# A minibinder sheet against a DUF4286 protein

The starting design is an 88-residue minibinder that lays part of its β-sheet across a strand and a neighboring helical surface of a DUF4286 domain-containing protein from Bacteroidales. All structures and binding outcomes here are computational estimates, and none has been measured.

Target sequence: MIVYNTTFHAHNDAVERFLEWLRAEYIPKATVDGRLSEPRLTLVLNAEESDGRNYSLQFRASDVDTLRAWYEEVGDDLVEEMAKRFGHQVAGFSTLLEEVDL

Starting binder: MKKRAILEFKGKEVEAEFEVIEGGPLVGVFDAYTEHDGYNVKLHVQLLRLSSGEYLAIANIFEYPPGEDEPVEVYAKSLKVKVLDENN

Backbone model:
């Protein structure tokens, strides 16, 4: 299993609107075809960012091929929509994680 | 071992070298640089090999206004990529 993580930095004046959009639009759209599942949204507890808040949004995907297909069908469009809505007020940095058995 | 990648960013080809990572789907992590509309652009690329033998490039893209060392935009996007063998 792959975990697709994006850490967002949302400026203070956009945090509430960004979280509302994530819940109402981004997450439902990102999971619509089942390629990404199990959304988890967390606040990064770090006091270094005074102009905004950092949020981690994670999804599970079965493999990298599934993630490629998700980008092609859904993900690239969602990035464009986010940029139109929030511009410079929201930055995103993505990382890929592989689940390790316990 | 090094290989070369050619990434497509906003209609331009951007080349970079990377060290091959063995043992999993992640085969490279590297930076590539270009310019677009007067902004300096860094592409921080995570390169993955698919089951088909094709590649997926996931880039964290940093856009810097002229003369600035802080990015005005940071976002993640998949990019079209070609990977070149050593003999090319």
């Amino acid at each position: 299993m792959i975990v697709y993580n994006t850490t967002f930095h949302a400026h203070n004046d956009a945090v509430e609107r960004f979280l509302e959009w994530l819940r109402a639009e981004y997450i439902p759209k990102a999971t619509v075809d089942g390629r990404l599942s199990e959304p988890r949204l967390t606040l990064v507890l770090n006091a270094e960012e005074s102009d905004g808040r950092n949020y981690s949004l994670q999804f599970r995907a079965s493999d990298v091929d599934t993630l490629r297909a998700w980008y092609e069908e859904v993900g690239d469009d969602l990035v464009e929509e986010m940029a139109k809505r929030f511009g410079h007020q929201v930055a995103g940095f993505s990382t890929l994680l592989e689940e390790v058995d316990l | 071992m090094k290989k070369r990648a050619i990434l497509e960013f906003k209609g331009k080809e951007v080349e970079a070298e990377f060290e091959v990572i063995e043992g999993g789907p992640l085969v490279g992590v590297f930076d590539a640089y270009t310019e677009h509309d007067g902004y300096n652009v860094k592409l921080h690329v995570q390169l993955l090999r698919l089951s088909s033998g094709e590649y997926l490039a996931i880039a964290n893209i940093f856009e810097y206004p002229p003369g600035e060392d802080e990015p005005v935009e940071v976002y993640a996007k998949s990019l079209k990529v070609k990977v070149l063998d050593e003999n090319n």

Along the target strand, binder V74 and Y75 pair backbone to backbone with G92. Binder Q46 and N60 hydrogen-bond to the backbone of target S94, while H44, N60 and F62 gather around target F93.

On the helical side, binder P25, L48, L50 and I58 cover a hydrophobic patch formed by target V64, L67, Y71 and the strand residue L96. Binder L56 lies against target R68, which forms a salt bridge with binder E54. Binder S51 and S78 hydrogen-bond to target D65 and D76, respectively. Each variant is made from, and compared with, the best design so far, called the baseline.

## The target strand and the loop before it

The mutation A76->K ranks far worse than the start. The alanine, on binder strand 6, only grazes target V79, G92 and S94. The lysine variant cannot be placed reliably, so there are no new contacts to read, but a long, charged side chain is probably hard to accommodate beside paired strands.

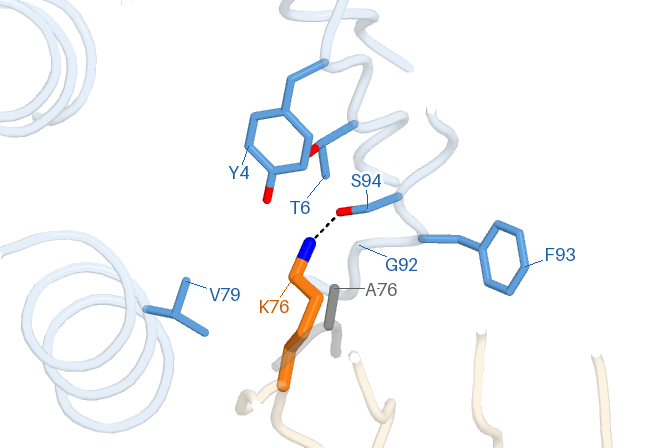
A76->K near target V79, G92 and S94, with the old side chain in gray, the new one in orange and target residues in blue. Here and below, any dashes link polar atoms that lie close in one sampled model; only those that persist from model to model count as bonds in the text.

Together, E73->L and V74->W underperform in silico. Both sit on strand 6. L73 brushes target A83, G87 and H88, where the glutamate brushed only H88. W74 extends the valine's contact with target A91 to G92 and F93 and still hydrogen-bonds to the G92 backbone, but no longer backbone to backbone. Disturbed pairing may be the cost, though the mutations cannot be separated here.

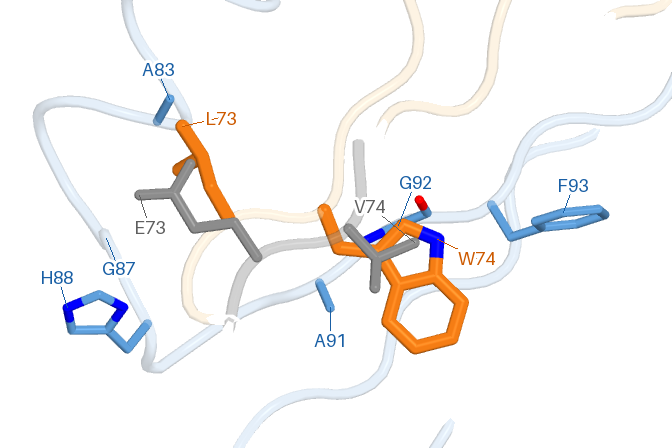
E73->L and V74->W with target H88, A91, G92 and F93.

A76->I ranks worse. The isoleucine presses against target T6, G92, F93 and S94, far more than the alanine's light touch. Binder Q46 gains contact with target L96, and N60 trades its packing on target S94 for another hydrogen bond to it. The added contact brings no benefit, perhaps because a branched side chain crowds the junction between the strands.

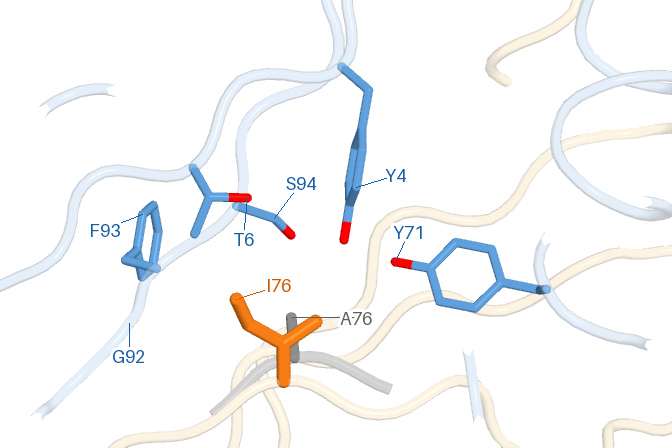
A76->I with target T6, G92, F93 and S94.

N60->I is predicted to diminish binding sharply. The asparagine, on strand 5, rests on target F93 and S94 and hydrogen-bonds to the S94 backbone. With isoleucine, no dependable bound arrangement emerges. A hydrocarbon side chain cannot make that bond, and it may leave a polar backbone group covered but unpartnered.

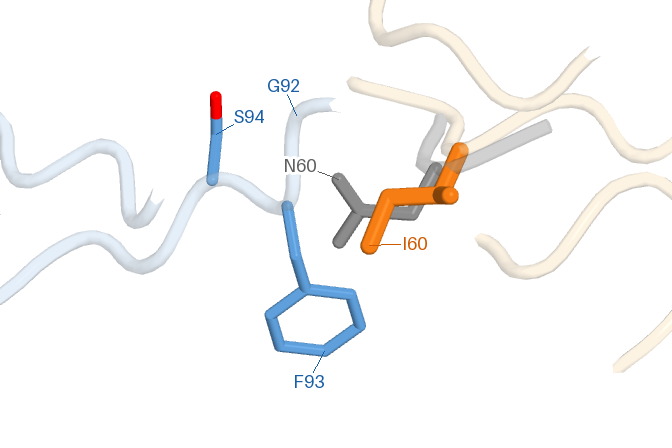
N60->I beside target G92, F93 and S94.

With E73->H, the ranking is essentially unchanged, and the glutamate stays. The histidine settles against H88 in the target loop, which the glutamate hardly reaches. This peripheral contact seems to count for little.

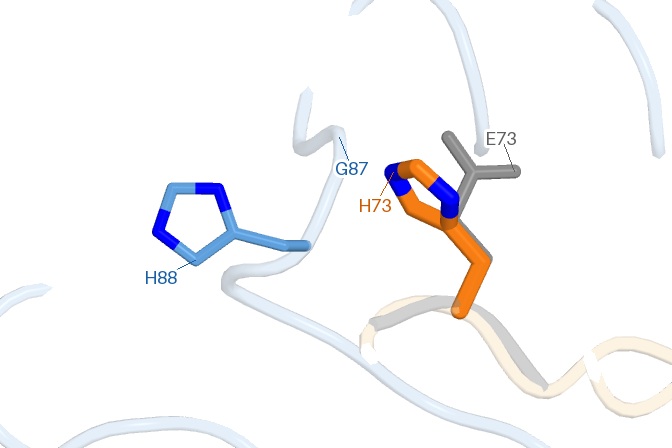
E73->H beside target G87 and H88.

The pair Q46->R and N60->S ranks far worse. Both original amides hydrogen-bond to the backbone of target S94, and neither replacement does. R46, on strand 4, merely skims target F93, S94 and T95, while the shorter S60 keeps only its contact with F93. Releasing that stretch of backbone is a plausible cause.

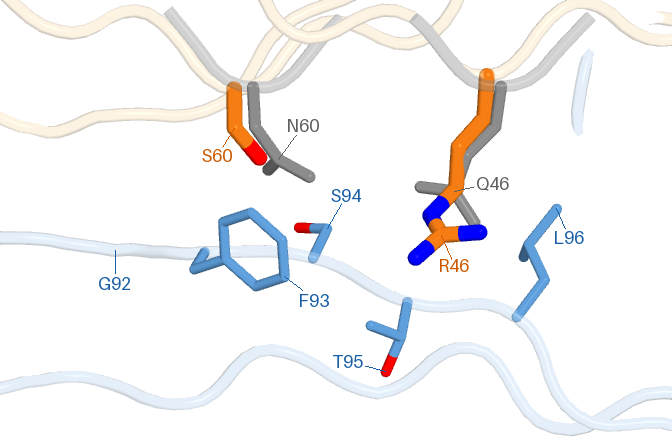
Q46->R and N60->S along target G92 to L96.

## The V64–L96 patch and the adjoining strand

L48->F outperforms the start in silico and becomes the baseline. This strand 4 position touches target V64 and L96 both before and after, so the larger, flat ring presumably fills the same hydrophobic space between helix and strand more fully. The gain comes even though binder V74 loses its packing against target A91.

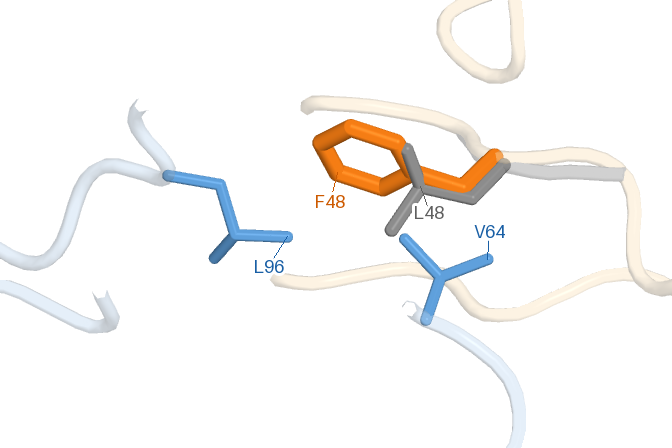
L48->F with target V64 and L96.

On the F48 background, N60->S with A76->V is predicted to diminish binding greatly. S60 stays against target F93 but again gives up the bond to the S94 backbone. V76 broadens the alanine's contact with target S94 to include G92 and F93, and binder V74 regains target A91. Extra nonpolar contact apparently does not replace the hydrogen bond, and the valine may carry a cost of its own.

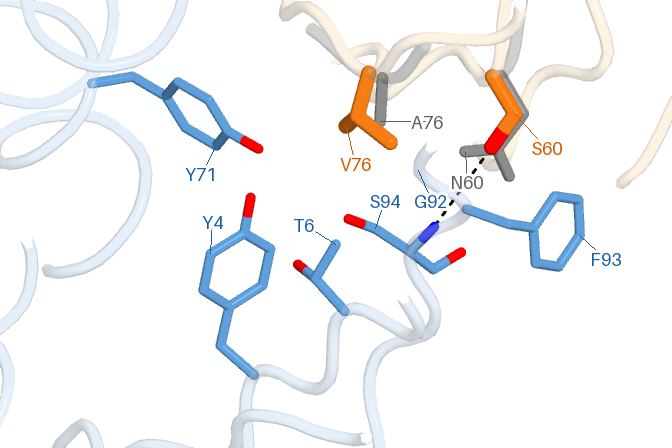
N60->S and A76->V with target G92, F93 and S94.

Combining Q46->F and L56->M gives a variant that ranks worse. F46 lies on target F93 and T95 but cannot make the glutamine's bond to the S94 backbone. On strand 5, L56 touches target L67 and R68 in this baseline, and methionine retains only R68. Either loss could matter, and the return of the backbone bond between binder Y75 and target G92, absent from the baseline, does not offset them.

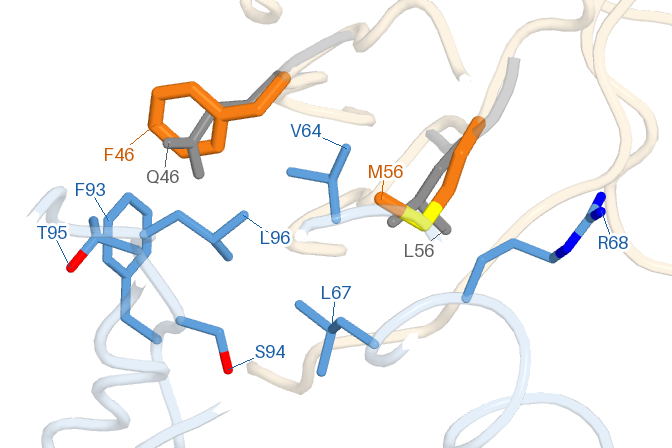
Q46->F and L56->M with target L67, R68, F93, S94 and T95.

R49->K with A76->S is predicted to boost binding, and both join F48 in the baseline. Position 49, on strand 4, only grazes target V64 with either side chain. At 76, simple packing against target S94 becomes a hydrogen bond to it. A hydroxyl that finds a partner while adding little bulk is the likelier explanation, but no variant tests the serine alone.

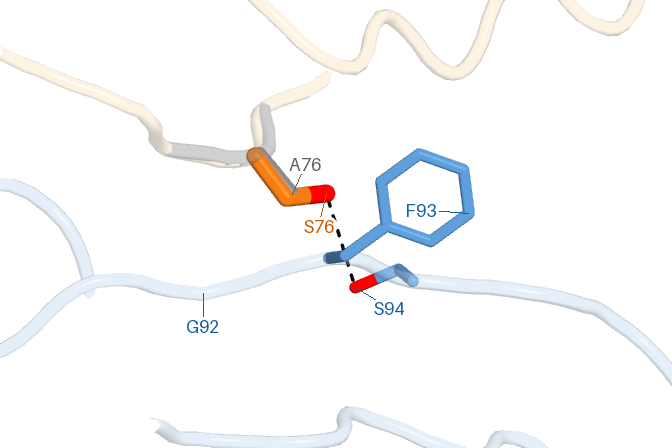
A76->S beside target G92, F93 and S94.

## The helical face and the strand alongside

L56->M with N60->G ranks far below the new baseline. The leucine now reaches target Y71 as well as L67 and R68, and methionine loses Y71. Glycine removes the amide that bonds to the target S94 backbone and leaves only faint contact with F93. Binder S76 also shifts its hydrogen bond to the S94 backbone. Both halves of the interface are disturbed, so the penalty may be shared.

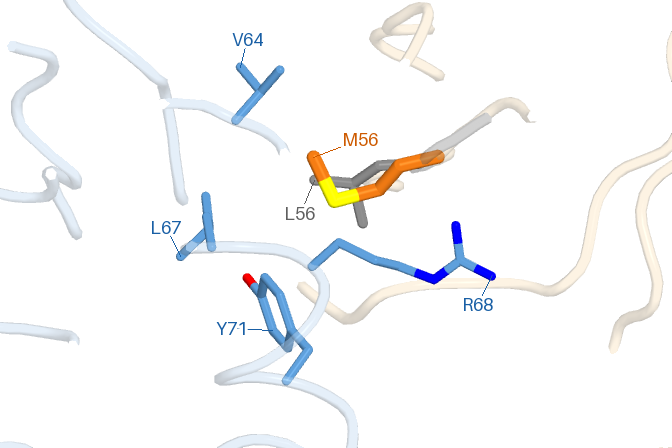
L56->M with target V64, L67, R68 and Y71.

The variant carrying L50->N and S76->V underperforms badly in silico. L50, on strand 4, spans target V64, D65 and R68, whereas asparagine engages only D65. It hydrogen-bonds there, but the neighboring binder S51 loses its own bonds to that aspartate, and L56 moves from target L67 toward V64. V76 touches target S94 without the serine's hydrogen bond. Each swap seems to put the less suitable polarity at its site.

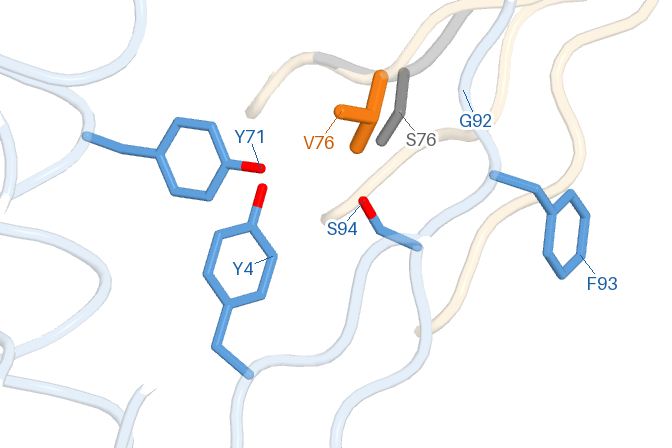
S76->V with target Y71, G92, F93 and S94.

On its own, V74->F ranks worse. The backbone pairing with target G92 survives, and the ring adds packing on A91, G92 and F93, so the contacts do not explain the drop. Taken with the earlier tryptophan variant, it suggests that aromatic bulk is unhelpful here even when the pairing holds.

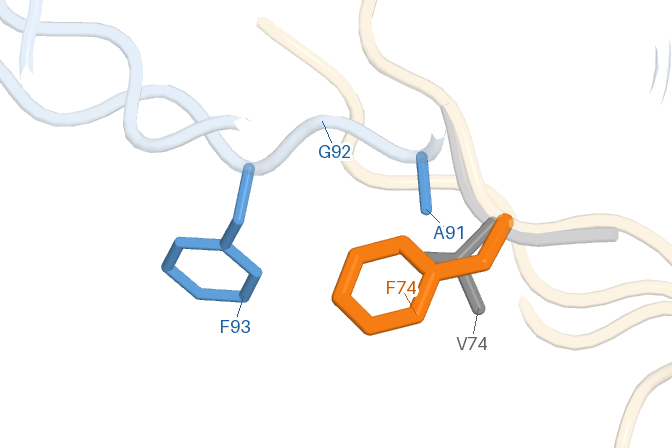
V74->F beside target A91, G92 and F93.

Introducing L50->D and L56->F is predicted to diminish binding substantially. D50 forms a salt bridge with target R68 but gives up the leucine's packing, and it brings a negative charge near target D65. F56 touches target V64 and R68 while leaving L67 and Y71, and the baseline's hydrogen bond from the binder Y55 backbone to target R68 disappears. Strand 6 gains contacts with target D76, V79 and A91, apparently too little to make up for the lost hydrophobic fit.

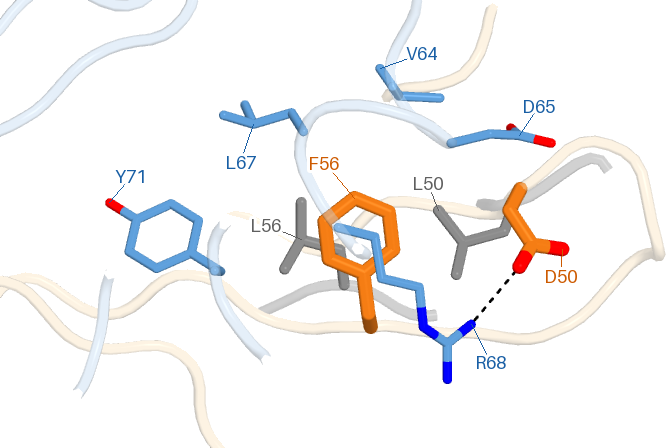
L50->D and L56->F with target V64, D65, L67, R68 and Y71.

L56->V ranks far worse. The shorter, β-branched side chain touches target V64 and R68 but no longer reaches L67 or Y71. The effects spread: binder P25 and L50 come off target V64, and Q46 loses its bond to the target S94 backbone, although strand 6 picks up some contacts. Hydrophobicity alone is evidently insufficient, and leucine's length and shape probably help seat the whole sheet.

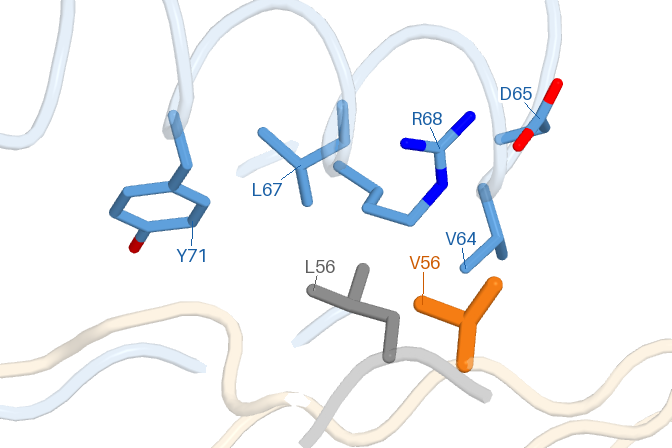
L56->V with target V64, L67, R68 and Y71.

L50->P underperforms by a wide margin in silico. Proline keeps contact with target V64 and D65 but loses R68. As in the asparagine variant, binder S51 stops hydrogen-bonding to target D65, and new contacts, including a bond from binder S52 to D65, do not compensate. Proline lacks a backbone NH and restricts the chain, so it may distort the end of strand 4 and the following loop.

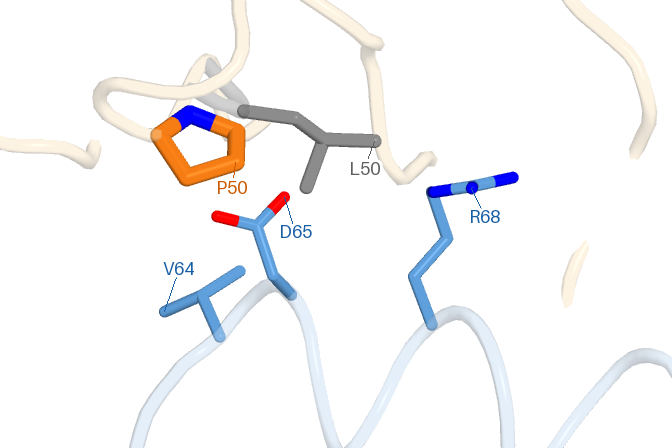
L50->P with target V64, D65 and R68.

Q46->T with F62->W ranks about level with the baseline and is not carried forward. Threonine loses the bond to the target S94 backbone and makes no lasting contact, while tryptophan, on strand 5, sits on target F93 as the phenylalanine did. Either the Q46 bond is dispensable or the larger ring makes up for it.

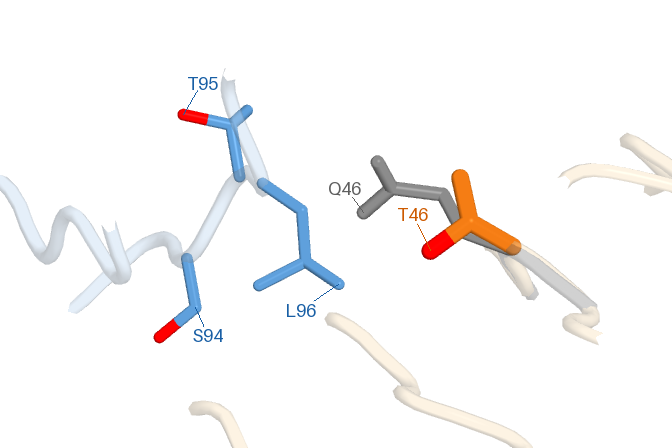
Q46->T beside target S94, T95 and L96.

## The interface as a whole

The best design carries L48->F, R49->K and A76->S. It ranks far better than the start, and its interface is predicted with confidence.

Final binder: MKKRAILEFKGKEVEAEFEVIEGGPLVGVFDAYTEHDGYNVKLHVQLFKLSSGEYLAIANIFEYPPGEDEPVEVYSKSLKVKVLDENN

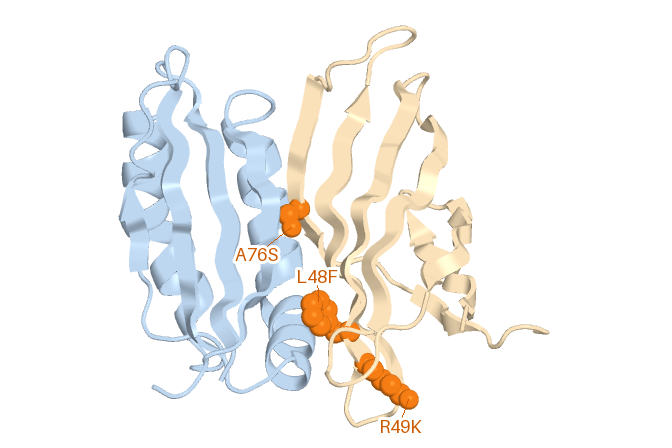
The final complex, with the target in pale blue, the binder in pale orange and the side chains from L48->F, R49->K and A76->S as orange spheres.

On the helical side, the predictions favor hydrophobic side chains of particular shapes. Phenylalanine at binder position 48 bridges target V64 and L96, leucine at 50 spans V64, D65 and R68, and leucine at 56 lies across L67, R68 and Y71. Every variant replacing L50 or L56 ranks lower, with proline at 50 and valine at 56 each very costly alone. Binder I58 adds packing, and S51, E54 and S78 supply polar partners for target D65, R68 and D76, though these positions are untested.

Along the target strand, the predictions favor hydrogen bonds and modest size. Binder V74 pairs with target G92, N60 bonds to the backbone of target S94, and a small residue at 76, serine in the best design, meets S94 as well. Binder H44 and an aromatic residue at 62 flank target F93. There appears to be some latitude at binder positions 49 and 73, and at 46 when threonine accompanies W62.

The changes to avoid are losing the amide at binder position 60, putting long or branched side chains at 76 or aromatics at 74, and reshaping the leucines at 50 and 56 or making them polar. In these models, extra bulk is rewarded over target V64 and L96, while the strand junction does best with compact residues and intact hydrogen bonds.